# Reading a nanobody interface against an Algiphilus DUF493 protein

The target is a DUF493 domain-containing protein from Algiphilus, or possibly one domain of it: MASDHDRKRSDLQREVADEEVYELPCSVPFKVFLRPDPDAEQRVIDACSRAAGVHLDTERQPSSKGNFVCLRLTLHASRMAQISAVRDAINADSAVIMAL

The starting binder is a nanobody: EVQLVESGGGLVKPGGSLRLSCAASGFTISNYVLAWFRQAPGKEREFVSAILWDGDTAYADSVKGRFTISRDNAKNSLYLQMNSLRAEDTAVYYCAAVPAGRGGGFWIKDGVWGQGTLVTVSS

Predicted complex (target, then binder):
Amino acid sequence: MASDHDRKRSDLQREVADEEVYELPCSVPFKVFLRPDPDAEQRVIDACSRAAGVHLDTERQPSSKGNFVCLRLTLHASRMAQISAVRDAINADSAVIMAL
Amino acid sequence: EVQLVESGGGLVKPGGSLRLSCAASGFTISNYVLAWFRQAPGKEREFVSAILWDGDTAYADSVKGRFTISRDNAKNSLYLQMNSLRAEDTAVYYCAAVPAGRGGGFWIKDGVWGQGTLVTVSS
Repeated sequence: MASDHDRKRSDLQREVADEEVYELPCSVPFKVFLRPDPDAEQRVIDACSRAAGVHLDTERQPSSKGNFVCLRLTLHASRMAQISAVRDAINADSAVIMAL
Repeated sequence: EVQLVESGGGLVKPGGSLRLSCAASGFTISNYVLAWFRQAPGKEREFVSAILWDGDTAYADSVKGRFTISRDNAKNSLYLQMNSLRAEDTAVYYCAAVPAGRGGGFWIKDGVWGQGTLVTVSS
């Protein structure tokens, strides 16, 4: 019997681009929260671009007090592998506080 | 047992206000990033707002200027003040918590989640 936690994880995983739900090509947004550090911010952007093999549209939005920044990255994906690769690149960087 | 429990949802007319609460038990929120998400029927769950341990905040563009996130570490609780509500704000609202200080590889999907509270904005 699935736990309540397992059901919530399944719902969140479905919200990440699902092959059955999204028809490719499509635009996939990522919100990445980092401490403000221009080198780390550029490093994450570059890692995502290398992982996907394409440039991602980026927008930077500082927090209200300036203690973190939200990078809004948009991947114009043609393959599911690009989406997975971007997620893995974000996951690998120690500067990332949270991603969604 | 680690839990987050949302409350304060209900039916409200467009232009109205609601205040959502999220109470944590089984852990102390002091060193957590806290966030609100929402999911409308038939739609994907979307980010609403986040607040760091030091009170610093971020908002989705769709709610900026209308919603205010806050935390009260003494009461072990997270809040969302929702003003100028519109029909498109109708959703189940979820609170979530992720431990602070974890670098890389930590997605909100792996945090502590509440069960949700329904907000309906209707004429």

The site has two neighbouring patches. The binder's CDR2 meets the target loop from Ser63 to Phe68, while CDR3 lies against the strand carrying Met98, Ala99 and Leu100 and the helix carrying Arg87 and Asn91. Numbering is sequential along each chain, with no antibody scheme, and all substitutions are in the binder. The structures and binding effects described here are computed predictions, not measurements.

## 1. Arg102Lys + Gly103Ile + Lys109Asn

In CDR3, Arg102 and Gly103 only graze the target around Val96, and Lys109 sits near the like charge of target Arg87. The variant is predicted to leave binding about the same, so the starting design stays. Its pose is too uncertain to interpret.

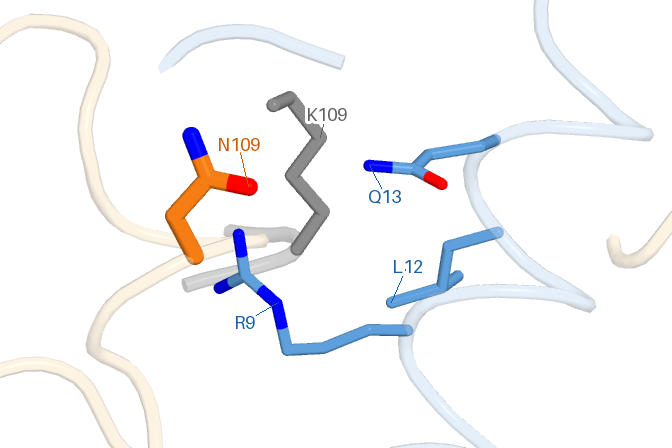
Lys109Asn on the earlier pose, near target Arg9, Leu12 and Gln13, with the old side chain gray, the new one orange and target residues blue. In every panel, a dashed line is a polar contact in that particular model; the description keeps to bonds found in a majority of the models.

## 2. Lys109Trp

A large aromatic replaces the positive charge near target Arg87. Predicted binding hardly moves, and the substitution is dropped. No reliable pose emerges, but removing that charge seems insufficient by itself.

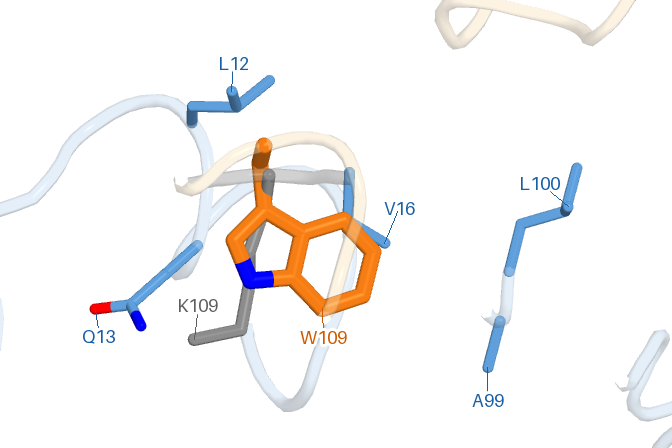
Lys109Trp with target Leu12, Gln13, Val16, Ala99 and Leu100.

## 3. Gly103His

Binder Gly103 lightly brushes target Asp93, Ser94 and Val96. Histidine makes no appreciable difference to predicted binding and is not kept. It also just skims the surface, and the loss of a backbone hydrogen bond from binder Gly104 to target Asp93 appears to cost little.

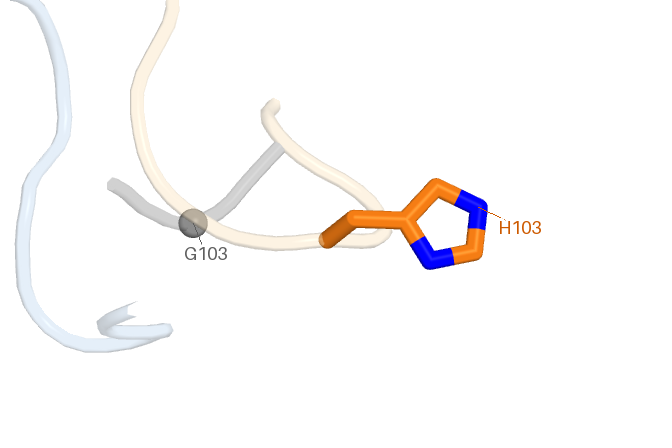
Gly103His on the new pose, with no target residue close enough to draw.

## 4. Ala58Val

Ala58 in CDR2 rests against target Phe68. Valine is predicted to boost binding, making this the best design so far. The pose shifts, Val58 contacts target Phe33 and Ser63, and the backbone of binder Tyr59 bonds to target Gln61. The larger side chain probably fills space that alanine leaves open.

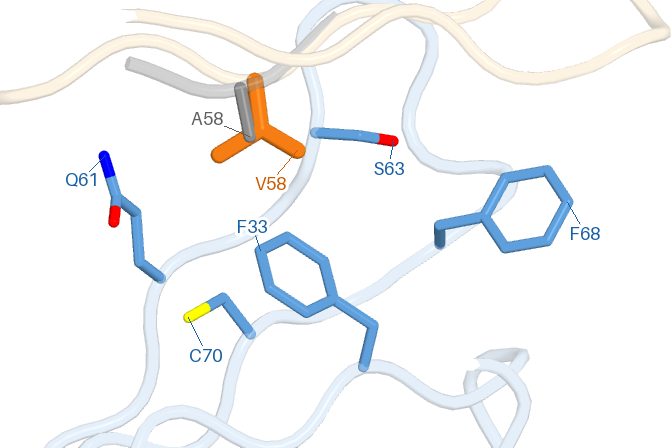
Ala58Val with target Phe33, Gln61, Ser63, Phe68 and Cys70.

## 5. Asp56Asn

Asp56 in CDR2 hydrogen-bonds to target Ser63 and Ser64 and to the backbone of their loop. The amide is predicted to diminish binding, so aspartate stays. The variant cannot be placed confidently, but a carboxylate plausibly suits a loop of backbone NH donors better than a neutral amide does.

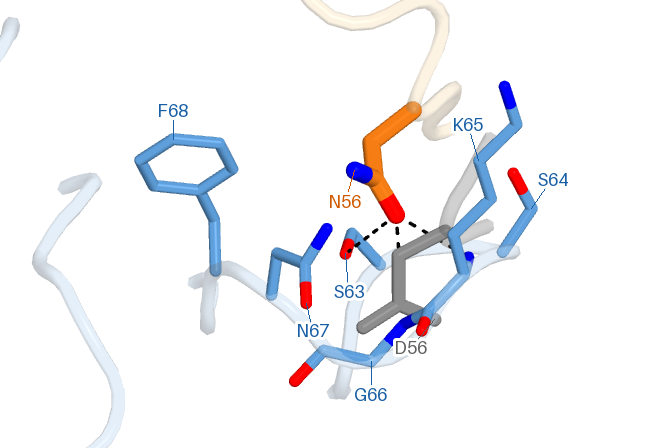
Asp56Asn beside the target loop from Ser63 to Phe68.

## 6. Phe106Gly

Phe106 in CDR3 pairs with target Ala99 through a backbone hydrogen bond. Without the ring, modelled binding is essentially unchanged, and the Ala58Val design is retained. Gly106 only grazes target Ile97, Met98 and Ala99, so the ring apparently contributes little here.

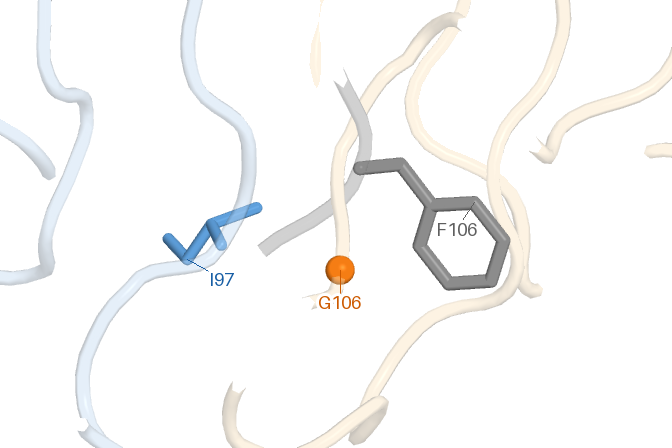
Phe106Gly beside target Ile97.

## 7. Leu52Glu + Asp56Arg + Gly104Lys

Binder Leu52 leans on target Phe68, Asp56 grips the adjoining loop, and Gly104 brushes the region around target Asn91. Together these substitutions are predicted to diminish binding and are discarded. There is no dependable pose. Losing Asp56 is a likely cause given variant 5, though the effects cannot be separated.

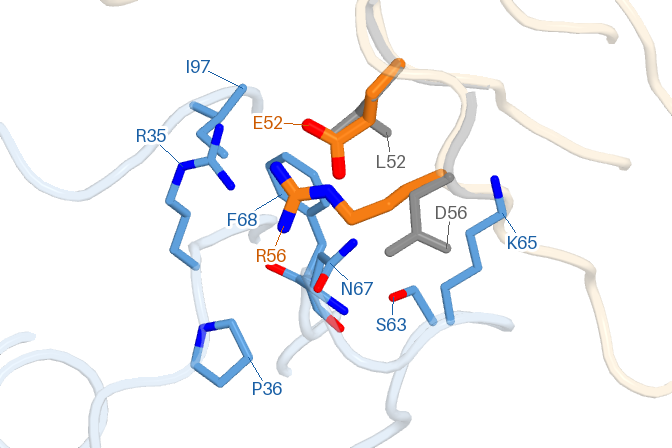
Asp56Arg + Leu52Glu on the earlier pose, with target Arg35, Ser63, Lys65, Asn67 and Phe68.

## 8. Gly104Leu

Binder Gly104 makes only glancing contact with target Asn91, Asp93, Ser94 and Val96. Leucine leaves expected binding level and is not adopted. Although binder Trp53 gains contact with target Phe68, the leucine itself stays peripheral, suggesting that it finds no pocket.

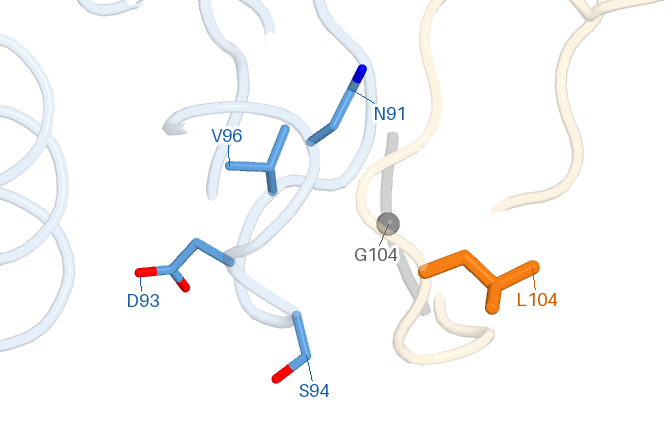
Gly104Leu with target Asn91, Asp93, Ser94 and Val96.

## 9. Leu52Phe + Phe106Gly + Lys109Glu

Binder Leu52 touches target Phe68, Phe106 bonds through its backbone to target Ala99, and Lys109 now has no stable partner. This combination is predicted to boost binding greatly, and all three join Val58 in the best design so far.

In a shifted pose, Phe52 contacts both Phe33 and Phe68 of the target, and binder Trp53 also reaches Phe68. Gly106 keeps the backbone bond, while Glu109 has no steady contact. The aromatic cluster is an attractive explanation, but this variant alone cannot assign credit.

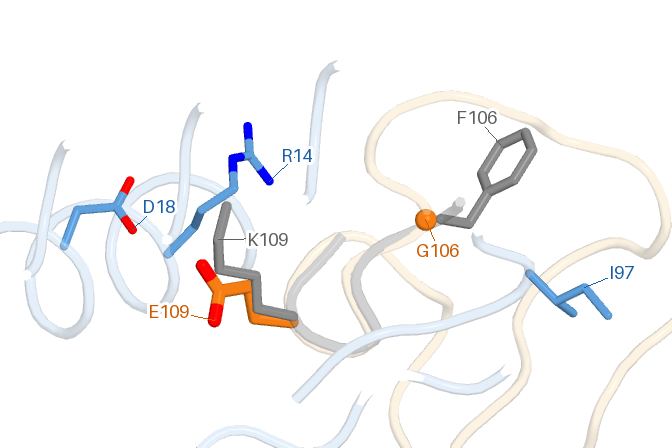
Phe106Gly + Lys109Glu on the new pose, with target Arg14, Asp18 and Ile97.

## 10. Val58Tyr

Binder Val58 sits against target Phe33 and Ser63. A further boost to binding is predicted with tyrosine, which is carried forward. The ring lies against target Phe33, Gln61 and Cys70, and the residue hydrogen-bonds to target Arg72. That reach seems to outweigh losing the contact of binder Phe47 with Phe33 and the bond from binder Tyr59 to Gln61.

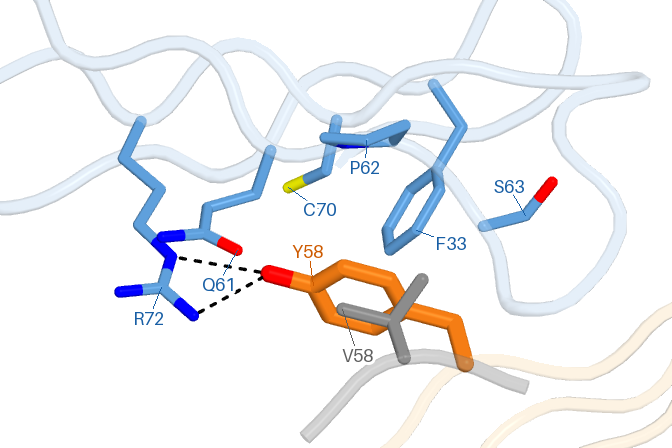
Val58Tyr with target Phe33, Gln61, Cys70 and Arg72.

## 11. Asp54Glu

Asp54 in CDR2 hydrogen-bonds to target Asn67 and touches Phe68. Lengthening it is predicted to diminish binding, so Asp54 remains. Glu54 keeps those contacts and even adds a salt bridge to target Arg35. The pose shifts and the bonds of binder Asp56 rearrange, but the contacts do not clearly explain the loss.

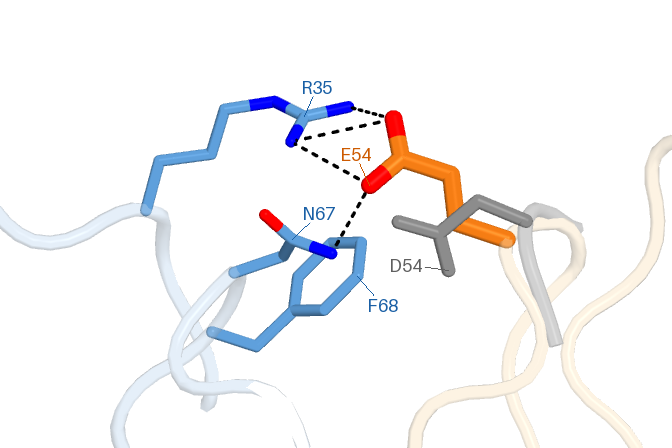
Asp54Glu with target Arg35, Asn67 and Phe68.

## 12. Phe52Leu

Binder Phe52, which spans target Phe33 and Phe68, reverts to leucine. The reversion is predicted to diminish binding sharply and is rejected. Leu52 touches target Phe68 and Ile97 but misses Phe33, and in the altered pose binder Trp53 and Asp54 both leave Phe68. This isolates position 52, whose ring probably organizes the surrounding packing.

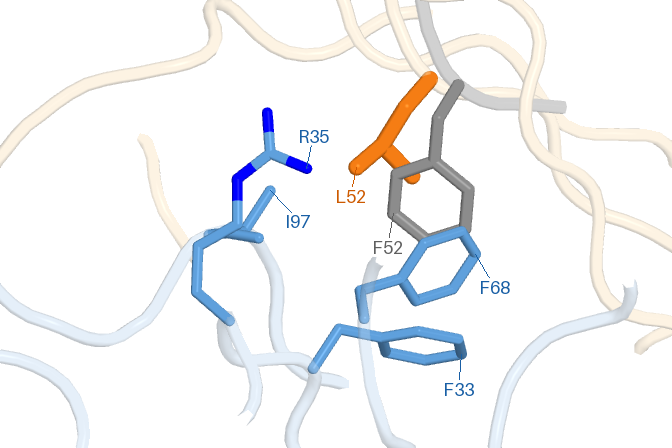
Phe52Leu with target Phe33, Arg35, Phe68 and Ile97.

## 13. Asp56Leu + Gly106Ala + Glu109His

In the best design so far, Asp56 holds the target's Ser63 loop, Gly106 pairs with target Ala99, and Glu109 now forms a salt bridge with target Arg87. Predicted binding is greatly diminished, and nothing is kept. No pose is trustworthy, though leucine cannot supply aspartate's side-chain hydrogen bonds and histidine lacks glutamate's negative charge.

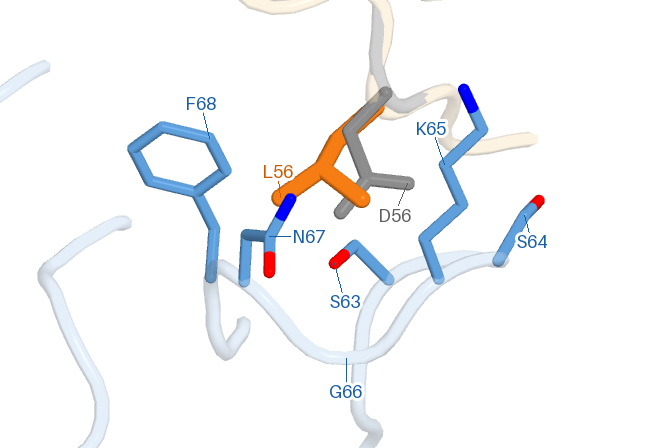
Asp56Leu on the earlier pose, beside target Ser63 through Phe68.

## 14. Tyr58Glu + Gly106Phe + Glu109Arg

Binder Tyr58 engages target Phe33, Gln61, Cys70 and Arg72, while Gly106 and Glu109 hold target Ala99 and Arg87. The set is predicted to diminish binding severely and is dropped. As the pose moves, Glu58 retains only Phe33 and Arg109 loses the salt bridge, although Phe106 keeps the backbone bond. Both losses may contribute.

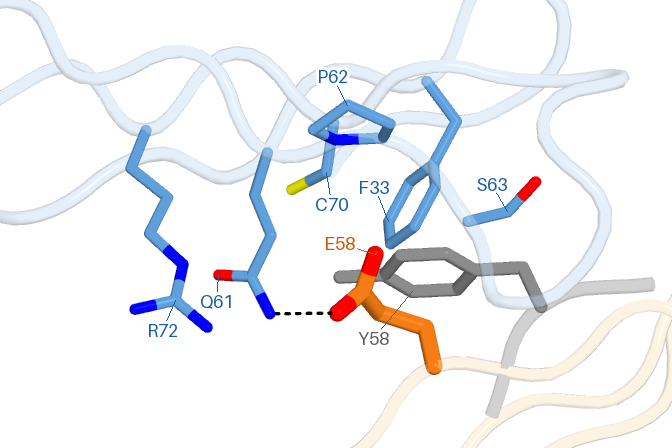
Tyr58Glu with target Phe33, Gln61, Cys70 and Arg72.

## 15. Phe52Ala + Gly55Arg + Gly106Ser

Binder Phe52 lies on target Phe33 and Phe68, Gly55 grazes target Lys65, and Gly106 bonds to target Ala99. These substitutions are predicted to diminish binding markedly, so none is adopted. The pose is unresolved. Removing the ring at 52 could suffice, judging by variant 12, but the other changes may add to the loss.

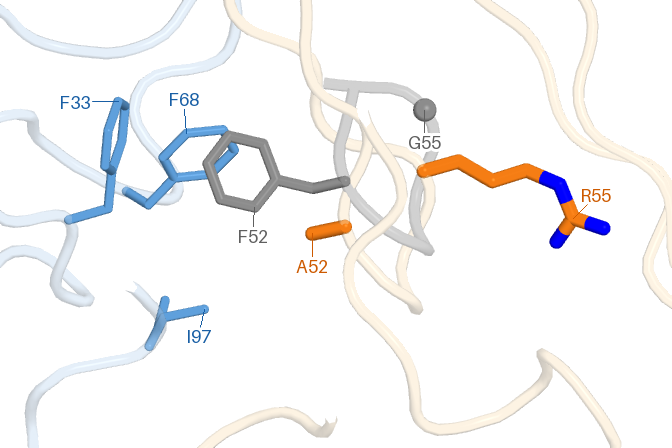
Phe52Ala + Gly55Arg with target Phe33, Phe68 and Ile97.

## 16. Tyr58Ile + Tyr59Lys + Gly104Ser

Binder Tyr58 reaches from target Phe33 to Arg72, Tyr59 brushes target Ser64, and Gly104 shares a backbone hydrogen bond with target Asn91. The prediction is diminished binding, and the variant is set aside. Ile58 still contacts Phe33 and Cys70, and the Lys59 backbone bonds to target Gln61. The bonds to Arg72 and Asn91 disappear, which may account for the decline.

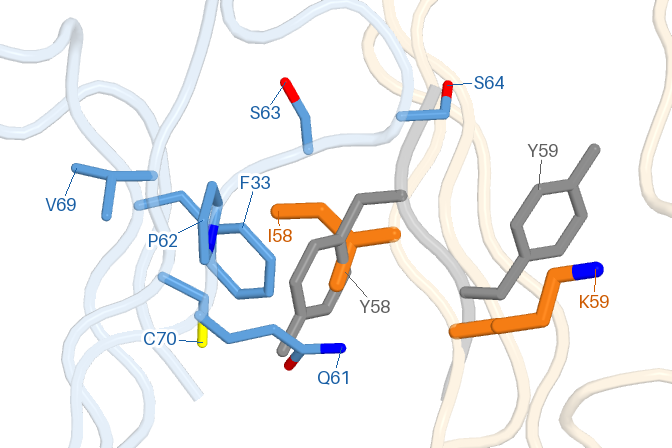
Tyr58Ile + Tyr59Lys with target Phe33, Gln61, Ser63, Ser64 and Cys70.

## 17. Gly105His

Gly105 in CDR3 scarcely meets target Asn91. Binding is predicted to hold steady, and glycine stays. Histidine makes the same faint contact, so the added ring probably has little to engage.

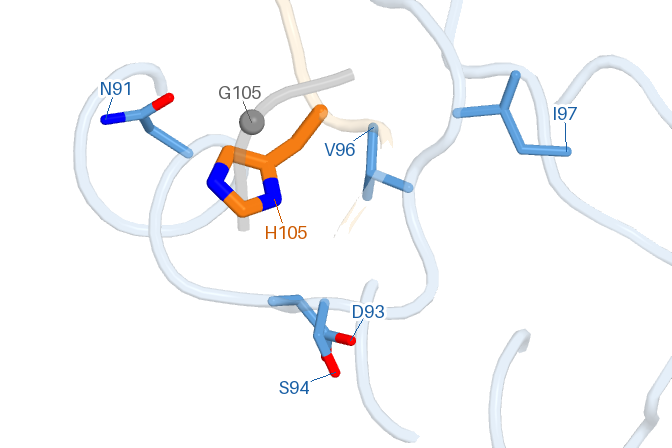
Gly105His with target Asn91, Asp93, Ser94, Val96 and Ile97.

## 18. Thr57Phe + Gly104Pro + Ile108Phe

Binder Thr57 hydrogen-bonds to target Ser64, and Gly104 to target Asn91. Ile108 nestles against target Met98 and Leu100 while pairing with the Ala99 backbone. Changing all three is predicted to diminish binding steeply, and the variant is discarded.

Phe57 keeps the backbone bonds to Ser64 but loses the side-chain one, Pro104 loses the Asn91 bond, and Phe108 leaves the strand for target Gln13. The shifted pose also breaks the salt bridge from binder Glu109. CDR3 appears displaced, though no single substitution can be blamed.

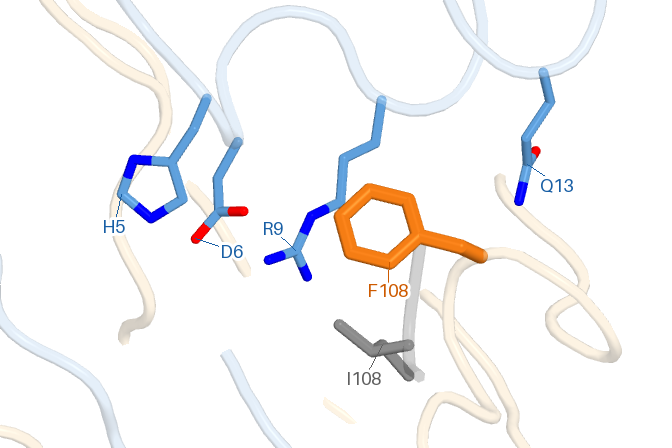
Ile108Phe on the new pose, with target His5, Asp6, Arg9 and Gln13.

## The best design and what the target favors

The overall best is variant 10, carrying Leu52Phe + Ala58Tyr + Phe106Gly + Lys109Glu: EVQLVESGGGLVKPGGSLRLSCAASGFTISNYVLAWFRQAPGKEREFVSAIFWDGDTYYADSVKGRFTISRDNAKNSLYLQMNSLRAEDTAVYYCAAVPAGRGGGGWIEDGVWGQGTLVTVSS

Together these are predicted to boost binding greatly over the start, with a confidently modelled interface.

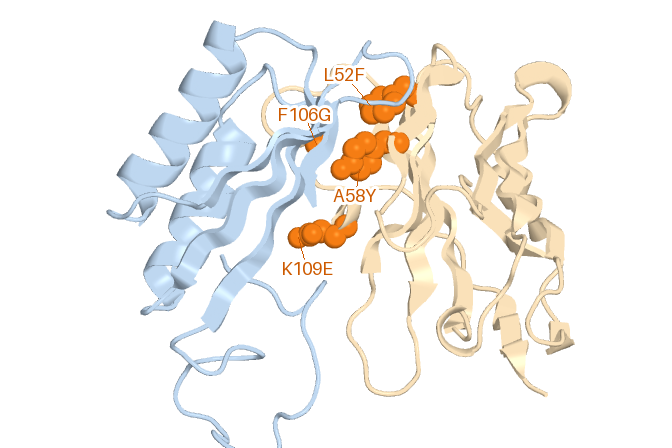
The final complex, with the target pale blue, the binder pale orange and side chains that differ from the start as orange spheres.

In CDR2, the predictions favor aromatics around a precise polar anchor. Binder position 52 wants phenylalanine against target Phe33 and Phe68, and position 58 does best with tyrosine, which covers Phe33 and bonds to target Arg72. Short carboxylates are preferred at 54 and 56, facing the target's Ser63 to Phe68 loop, with Thr57 bonding alongside.

In CDR3, the favored design keeps hydrophobic Trp107 against the target helix and strand, Ile108 on target Met98 and Leu100, and backbone pairing with target Ala99. Framework Phe37 and Phe47 also cover Leu100. Binder Glu109 complements target Arg87, although its own benefit is never isolated.

The predictions argue against shrinking the rings at 52 or 58, replacing Asp56, lengthening Asp54, or making changes that pull CDR3 off the strand. Extra bulk at binder positions 103 to 105, tried singly, brings no predicted gain.